The target was the Phage-Barnase-EndoU-ColicinE5/D-RelE like nuclease 3 domain-containing protein from Heliorestis.

Target sequence: MKKRIFDPSSRDIQIVGELDLEKVKSLVGVQFPEATVYIYPGAIKHIKKKHADIFETHYFFIPEIIVAPDYIGKNPKEPASIELYKRLNPTLLVAVKLSPKGYLHLSSFYDLDNAEHKIQKRLRTGRIVPYK

Starting minibinder sequence: QSASSSGSSSSRAERRARRKKLEAMFLQIRRYFRRKLRAIRAGNLALARRLARQTFVMENDYIYYTALDSDLDRQEDDDEDDEDQ

The predicted pose of the binder on its target:
Amino acid sequence: MKKRIFDPSSRDIQIVGELDLEKVKSLVGVQFPEATVYIYPGAIKHIKKKHADIFETHYFFIPEIIVAPDYIGKNPKEPASIELYKRLNPTLLVAVKLSPKGYLHLSSFYDLDNAEHKIQKRLRTGRIVPYK
Amino acid sequence: QSASSSGSSSSRAERRARRKKLEAMFLQIRRYFRRKLRAIRAGNLALARRLARQTFVMENDYIYYTALDSDLDRQEDDDEDDEDQ
Repeated sequence: MKKRIFDPSSRDIQIVGELDLEKVKSLVGVQFPEATVYIYPGAIKHIKKKHADIFETHYFFIPEIIVAPDYIGKNPKEPASIELYKRLNPTLLVAVKLSPKGYLHLSSFYDLDNAEHKIQKRLRTGRIVPYK
Repeated sequence: QSASSSGSSSSRAERRARRKKLEAMFLQIRRYFRRKLRAIRAGNLALARRLARQTFVMENDYIYYTALDSDLDRQEDDDEDDEDQ
């Protein structure tokens, strides 16, 4: 079965995955109107500019991170923005939030420096929880 | 001592300006989207297609700058977590 992989050179909006809306609501209390997560060319452009190395080597993990992260949390400065963490050597973070039209879209993708320390701290404070 | 590309007091002013720009872009995208829906309901398909293209251009710009703003926020969070050792 083919993995779902988006084309990083596309000039079109693309689907990168679907959230489990019941699990997201259960774990972090956020209810989104649709499960489909999109990626815009503008997000790819930004990620390539700021996080080129991790993007070129790990972008194809983005659908897996959306479907089956290890941890989930909310951005404390943007409560409707969720953060999905997966340990893929390195630990990767995908952020997802709503666009002005109400589409869920990827807003950030990068590797987390000092990941074990940050994960343990964020678990202690309740910023993130295991995705179970 | 190496020059740092991160963090200065002027970055707070830059973030405020970006967020104000993002708010204006957000509202403009919603206005154009509503205009597109009205054009569709009126059967003006040429206008609807033009508005759809204009909305997508604005959405792409918005997404680019929103991704930048989100990265800056998360870098601040990451720095705070490191300092709390």

All structures and outcomes were computed rather than measured, with each sequence change judged by its effect on the predicted interface.

## Design 1

F56M/D81T/Q85R altered both ends of the binder's second helix. Phe56 had rested on the target's Asp12, Tyr40 and Pro41, Asp81 had formed salt bridges with its Lys121 and Arg122, and Gln85 had touched its His117. The design scored far below the starting sequence, which remained the working design. No reliable complex emerged, although trading an acid for threonine and adding arginine beside a basic patch plausibly contributed.

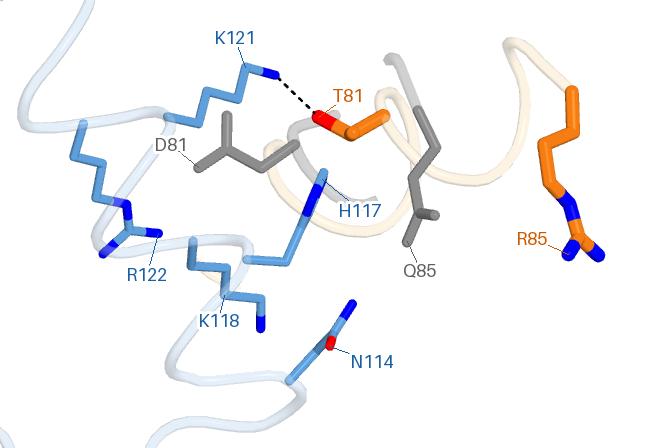
D81T/Q85R near target His117, Lys121 and Arg122, with old side chains gray, new ones orange and target residues blue. In every panel, a dashed line is a polar contact in that particular model; the text follows the consensus of the predictions, so the two can differ.

## Design 2

In F33W/E59D/N60K/D71Y, Phe33 and Glu59 had both contacted target Lys101. Asn60 had hydrogen-bonded to the target's Gly42 backbone, and Asp71 to its His46, His51 and Ser108. This combination scored far below the working design and could not be placed with confidence. A bulky tyrosine may be a poor substitute for a compact carboxylate among several polar partners.

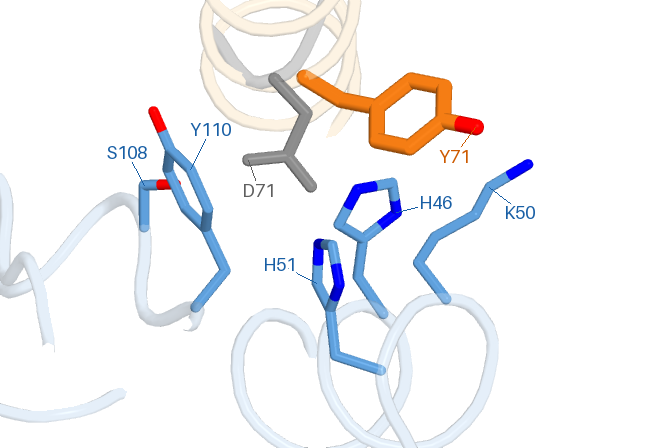
D71Y near target His46, His51 and Ser108.

## Design 3

F26M/N60F/Y64F/D73I replaced Phe26 on target Pro100, Asn60 on target Pro41 and Gly42, Tyr64 along target Gly42, Lys45 and His46, and Asp73 beside target Lys77. It scored well below the working design, with an uncertain binding mode. Phenylalanine cannot make Asn60's side-chain hydrogen bond, which was one possible cost.

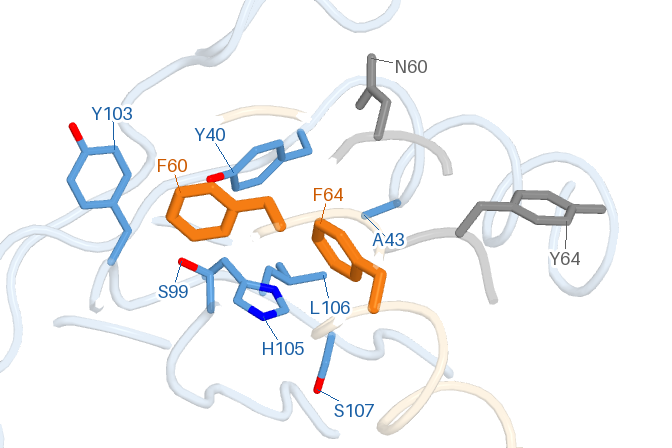
Y64F/N60F laid onto the earlier design's pose, with target Tyr40, Ala43 and His105.

## Design 4

F26M/F56A/D82F/Q85N changed the phenylalanines lying on target Pro100 and Tyr40, the Asp82 paired with target Lys118, and the glutamine on target His117. The result scored far below the working design. No dependable arrangement was predicted, so lost packing could not be distinguished from the lost salt bridge.

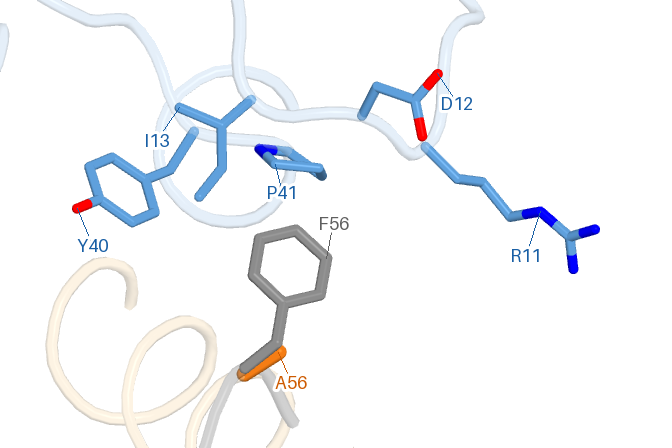
F56A near target Asp12, Tyr40 and Pro41.

## Design 5

R74I/E76D/D77S/Q85T came next. Arg74 had paired with target Glu83, Glu76 and Asp77 with target Lys77, and Asp77 also with target Arg127, while Gln85 had touched target His117. The design scored below the working design. Ile74 packed against the target's Glu83, Leu93 and Tyr110, but Asp76 and Ser77 only grazed the surface and Thr85 made no lasting contact. The added packing apparently did not compensate for the salt bridges.

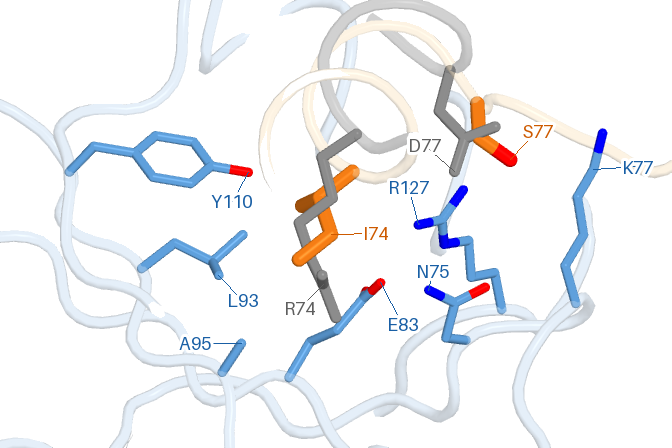
R74I/D77S near target Lys77, Glu83, Tyr110 and Arg127.

## Design 6

Before Y62I/I63V/D81N, Tyr62 had leaned on target Pro100, Ile63 on target Tyr40, Ala43 and His105, and Asp81 on target Lys121 and Arg122. These swaps scored far below the working design and left the binder without a well-defined position. As in design 1, position 81 had lost its charge, although two β-branched residues, which suit helices poorly, were also introduced.

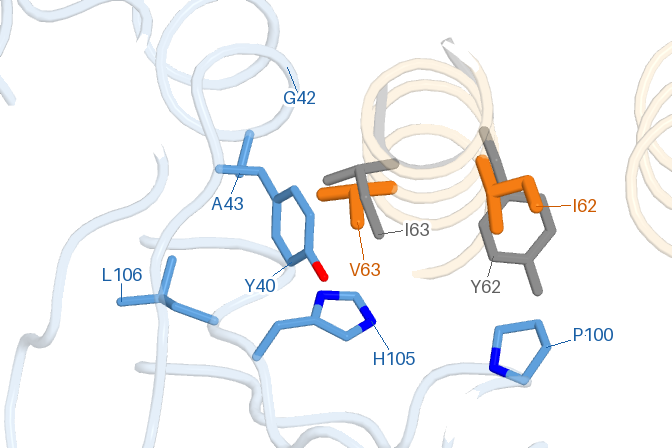
I63V/Y62I near target Tyr40, Ala43, Pro100 and His105.

## Design 7

Y62F/A67R/R74D involved Tyr62 on target Pro100, Ala67 against target His46, and Arg74 against target Glu83 and Tyr110. The variant scored far below the working design, and its placement was unreliable. Arginine may have been too large for the close approach that alanine allowed at position 67.

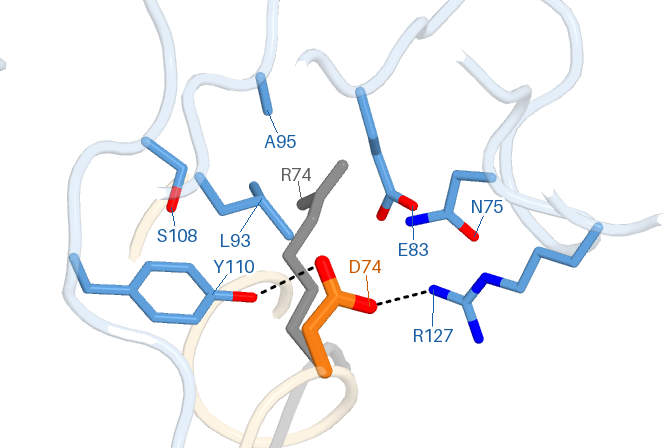
R74D near target Glu83, Tyr110 and Arg127.

## Design 8

Y64F/A67Q/L68I/E76S exchanged three residues surrounding target His46, along with the glutamate paired with target Lys77. It scored a long way below the working design, yielding no trustworthy complex. Crowding at position 67 was again a reasonable suspect, though not one that could be separated from the other swaps.

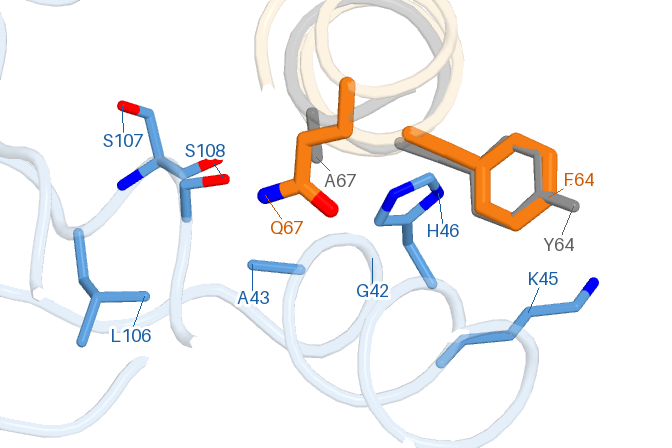
Y64F/A67Q near target Gly42, Lys45 and His46.

## Design 9

E76R/D78E/D84L addressed the binder's acidic end, where Glu76, Asp78 and Asp84 had paired with target Lys77, Arg122 and Lys121, respectively. The design scored below the working design. Arg76 now faced the like charge of target Lys77, and Leu84 merely brushed target Lys121. Glu78 paired with target Lys118 but lacked the aspartate's hydrogen bond to target Tyr110. Poorer charge complementarity was the likely cause.

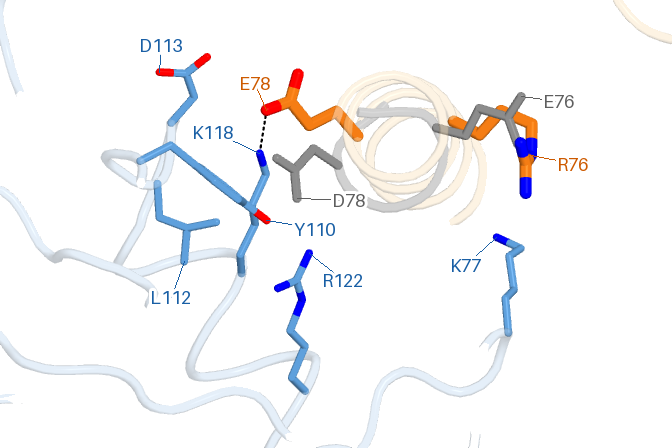
D78E/E76R near target Lys77, Tyr110, Lys118 and Arg122.

## Design 10

In F33W/I63A/S70D, Phe33 had packed on target Lys101 and Ile63 on target Tyr40, Ala43 and His105, whereas Ser70 had only skimmed target Glu78 and Lys97. This variant scored above the working design and replaced it, carrying all three swaps forward.

Asp70 formed a salt bridge with target Lys97 and hydrogen bonds to target Ser107 and Ser108, despite the nearby acid of target Glu78. Trp33 stayed on target Lys101, and Ala63 still touched target Tyr40. The new polar network offered the most plausible explanation, perhaps helped by the smaller residue at 63, but no swap was tested alone.

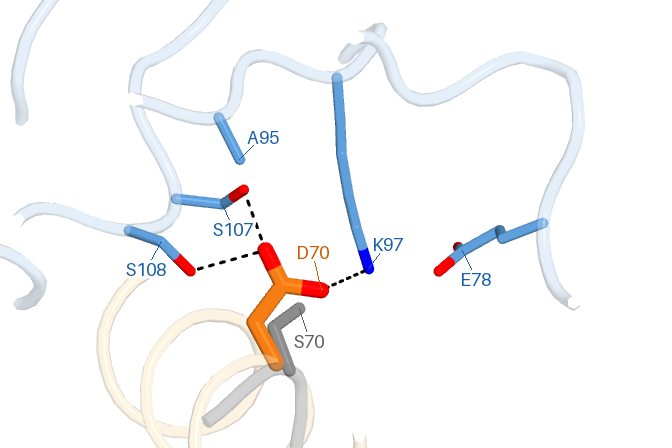
S70D near target Glu78, Lys97, Ser107 and Ser108.

## Design 11

R30Q/A67S/D69N/R74E followed. Arg30 had scarcely reached target Pro100, Ala67 had sat on target Ala43 and His46, and Asp69 had no stable partner. Arg74 had paired with target Glu83 but lay near the like-charged target Arg127. The design scored above its parent, and all four swaps entered the working design.

Gln30 and Ser67 hydrogen-bonded to the backbones of target Pro100 and Ser107, respectively, while Asn69 made little contact. Glu74, although close to target Glu83, bridged to target Lys118 and Arg122 and hydrogen-bonded to target Tyr110. The unchanged Arg19 also gained a hydrogen bond to the target's Lys77 backbone. The charge reversal probably suited this largely basic patch; aspartate at 74 in design 7 may have been too short, or undermined by its accompanying swaps.

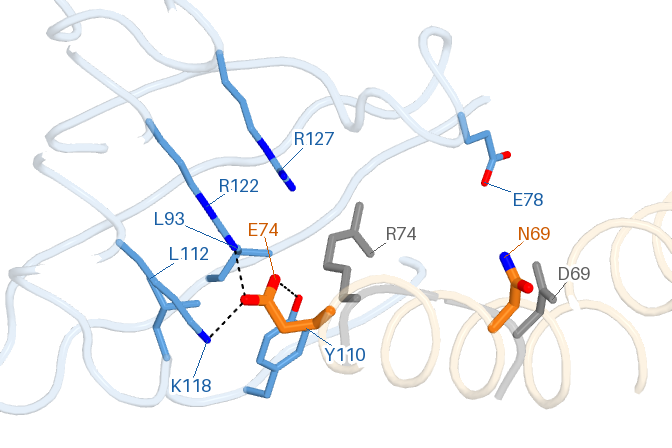
R74E/D69N near target Glu78, Tyr110, Lys118 and Arg122.

## Design 12

R19M/E76D/D77E changed three residues that had contacted target Lys77, with Asp77 also bridging to target Arg122 and Arg127. It scored about level with the working design, which was retained. Met19 lay against target Glu78, Asp76 lost contact, and Glu77 kept both arginine partners. These particular links to target Lys77 therefore seemed dispensable.

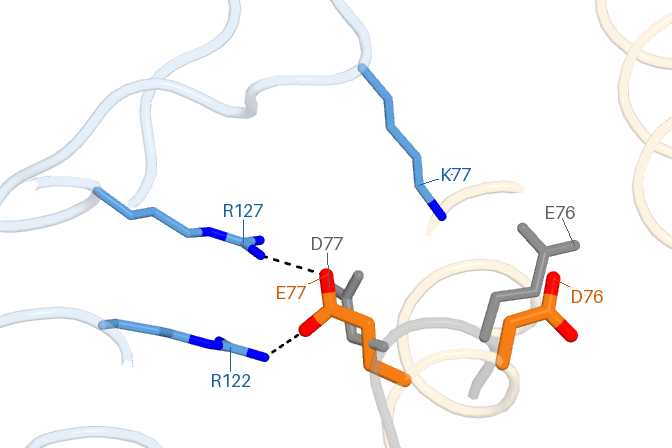
D77E/E76D near target Lys77, Arg122 and Arg127.

## Design 13

R15Y/R19M/F56R replaced both first-helix arginines on target Lys77 and the phenylalanine on target Asp12, Tyr40 and Pro41. The combination scored far below the working design. Tyr15 still packed on target Lys77, Met19 touched target Glu78, and Arg56 found no consistent partner. R19M had been tolerated in design 12, suggesting that the other swaps, or their combination with it, were responsible.

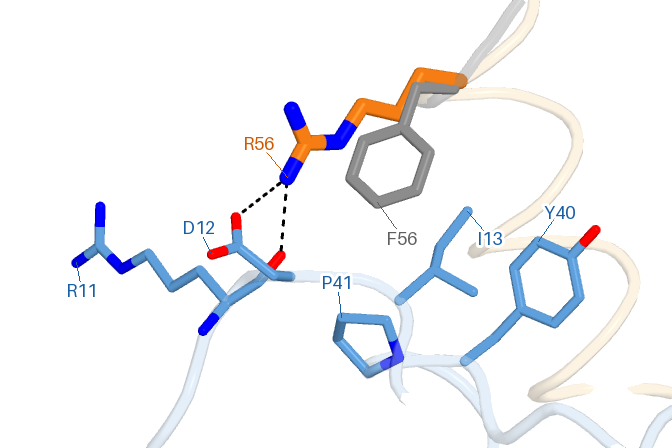
F56R near target Asp12, Tyr40 and Pro41.

## Design 14

In T66S/S67A/D70A/D71E, Thr66 and Asp70 had contacted target Lys97. Ser67 and Asp70 had hydrogen-bonded to target Ser107, and Asp71 to target His46 and His51. The design scored far below the working design. Ser66 hydrogen-bonded to target Lys97 and Ala67 kept a backbone link to target Ser107, but Ala70 hardly engaged the surface. Glu71 retained target His46 while exchanging target His51 for Lys50. Disruption of the central polar network probably outweighed the new contacts.

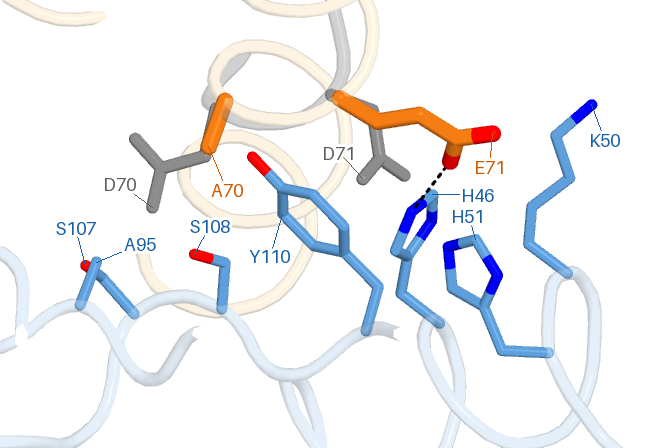
D71E/D70A near target His46, Lys50, His51 and Ser108.

## Design 15

E59Q/D70L/E74F/E80R exchanged four acids, which had paired in turn with the target's Lys101, Lys97, Lys118 and Arg122 together, and Lys77. It scored far below the working design, and no convincing complex was obtained. Removing so much negative charge opposite a basic surface was the probable reason.

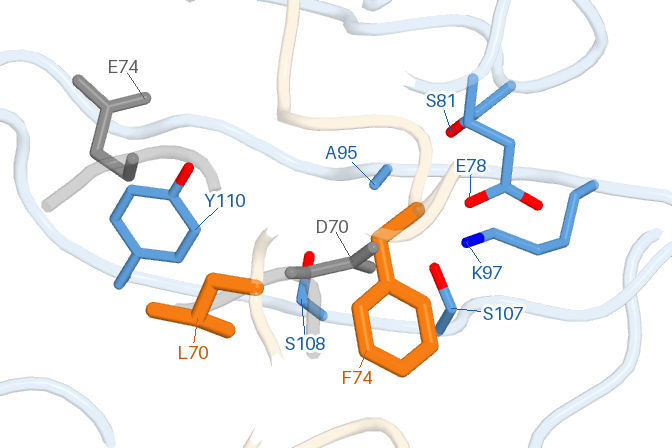
E74F/D70L laid onto the earlier design's pose, near target Lys97, Ser108 and Tyr110.

## Design 16

R15Y/F56R/D77E altered Arg15 on target Lys77, Phe56 on target Tyr40 and its neighbors, and Asp77 among target Lys77, Arg122 and Arg127. This design scored below the working design. Tyr15 only grazed target Lys77, Arg56 shifted onto target Ile13, and Glu77 kept both arginine bridges. As D77E had been tolerated earlier, suspicion fell on the two swaps shared with design 13.

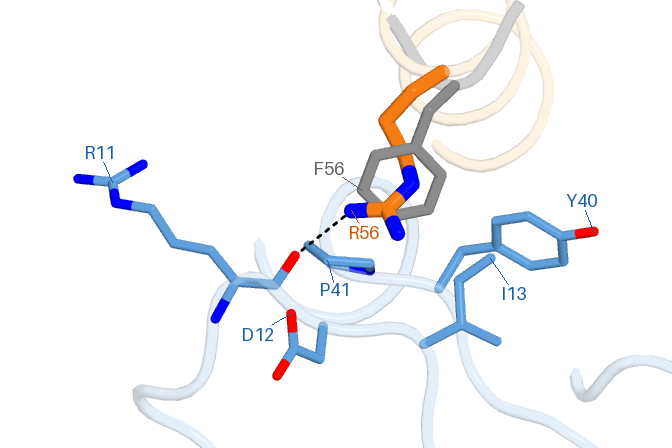
F56R beside target Asp12, Ile13 and Tyr40.

## Design 17

Q30N/Y64H/S67T changed three hydrogen-bonding residues: Gln30 had bonded to the target's Pro100 backbone, Tyr64 to its Lys49, and Ser67 to its Ser107 backbone. Together they scored far below the working design. All three bonds disappeared, with Asn30 just reaching target Lys101 and both His64 and Thr67 resting only on target His46. The shorter side chains at 30 and 64 probably lacked reach, and threonine's extra methyl may have crowded position 67.

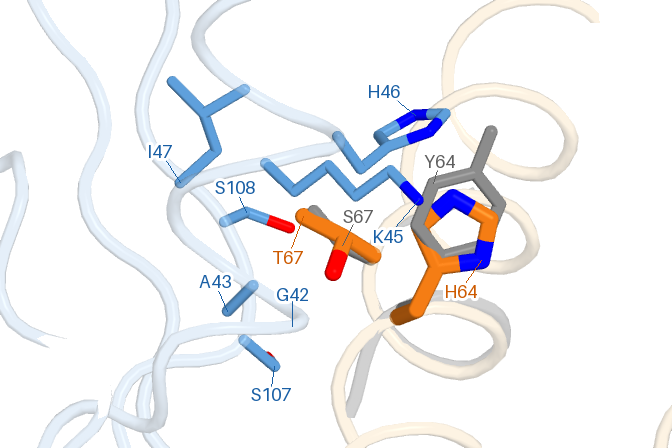
S67T/Y64H near target Gly42, Lys45, His46 and Ser107.

## Design 18

K21A/F56R/N69M/D84E replaced Lys21, which had no regular partner, Phe56 on target Asp12, Tyr40 and Pro41, Asn69 at the fringe of target Glu78, and Asp84 opposite target Lys121. It scored roughly even with the working design and was not adopted. Ala21 and Met69 stayed clear of the target, Arg56 packed on target Ile13, and Glu84 preserved the salt bridge. Phe56 thus appeared replaceable, making R15Y the likelier liability in designs 13 and 16, although the contacts did not show why.

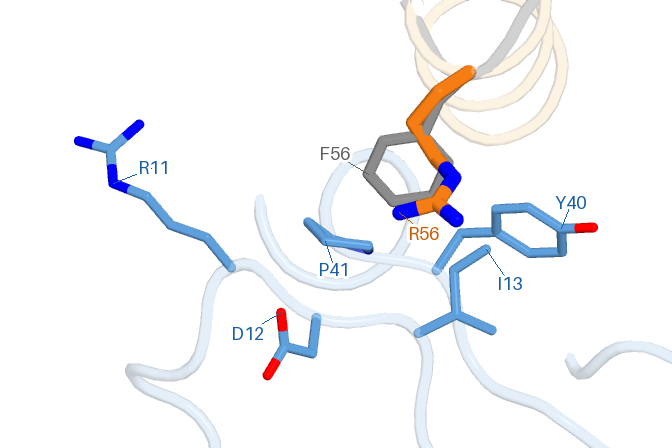
F56R with target Ile13, Tyr40 and Pro41.

## What the predictions favor

The best sequence was design 11, which carried R30Q/F33W/I63A/A67S/D69N/S70D/R74E and scored far above the start, with a confidently predicted interface.

Final sequence: QSASSSGSSSSRAERRARRKKLEAMFLQIQRYWRRKLRAIRAGNLALARRLARQTFVMENDYAYYTSLNDDLDEQEDDDEDDEDQ

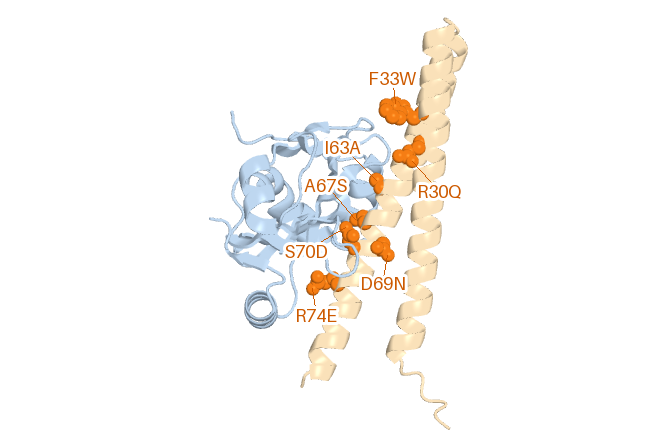
The whole final complex, with the target pale blue, the binder pale orange and side chains that differ from the start as orange spheres.

Because swaps were always made in groups, the preferences at individual positions remain inferences. The predictions favored a second helix presenting acids to the target's basic and polar groove. At its center, binder Asp70 engaged target Lys97, Ser107 and Ser108, Asp71 engaged target His46 and His51, and Glu74 reached target Tyr110, Lys118 and Arg122. Further acids at binder positions 59, 77, 78, 81 and 84 complemented target lysines and arginines, with either aspartate or glutamate tolerated at 77 and 84.

Close-fitting binder positions favored small side chains, alanine at 63 and serine at 67, alongside Asn60 on the target's Gly42 backbone and Tyr64 spanning its Gly42 to Lys49. Binder Phe26, Gln30, Trp33 and Tyr62 covered the target's surface around Pro100 and Lys101, with glutamine long enough to reach the backbone. Positions 19, 21, 56, 69 and 76 accepted change in at least one combination. The predictions argued against bulk or branching at 67, tyrosine at 15, shortening the residues at 30 and 64, and above all exchanging the central acids for hydrophobic residues or turning the acidic face basic.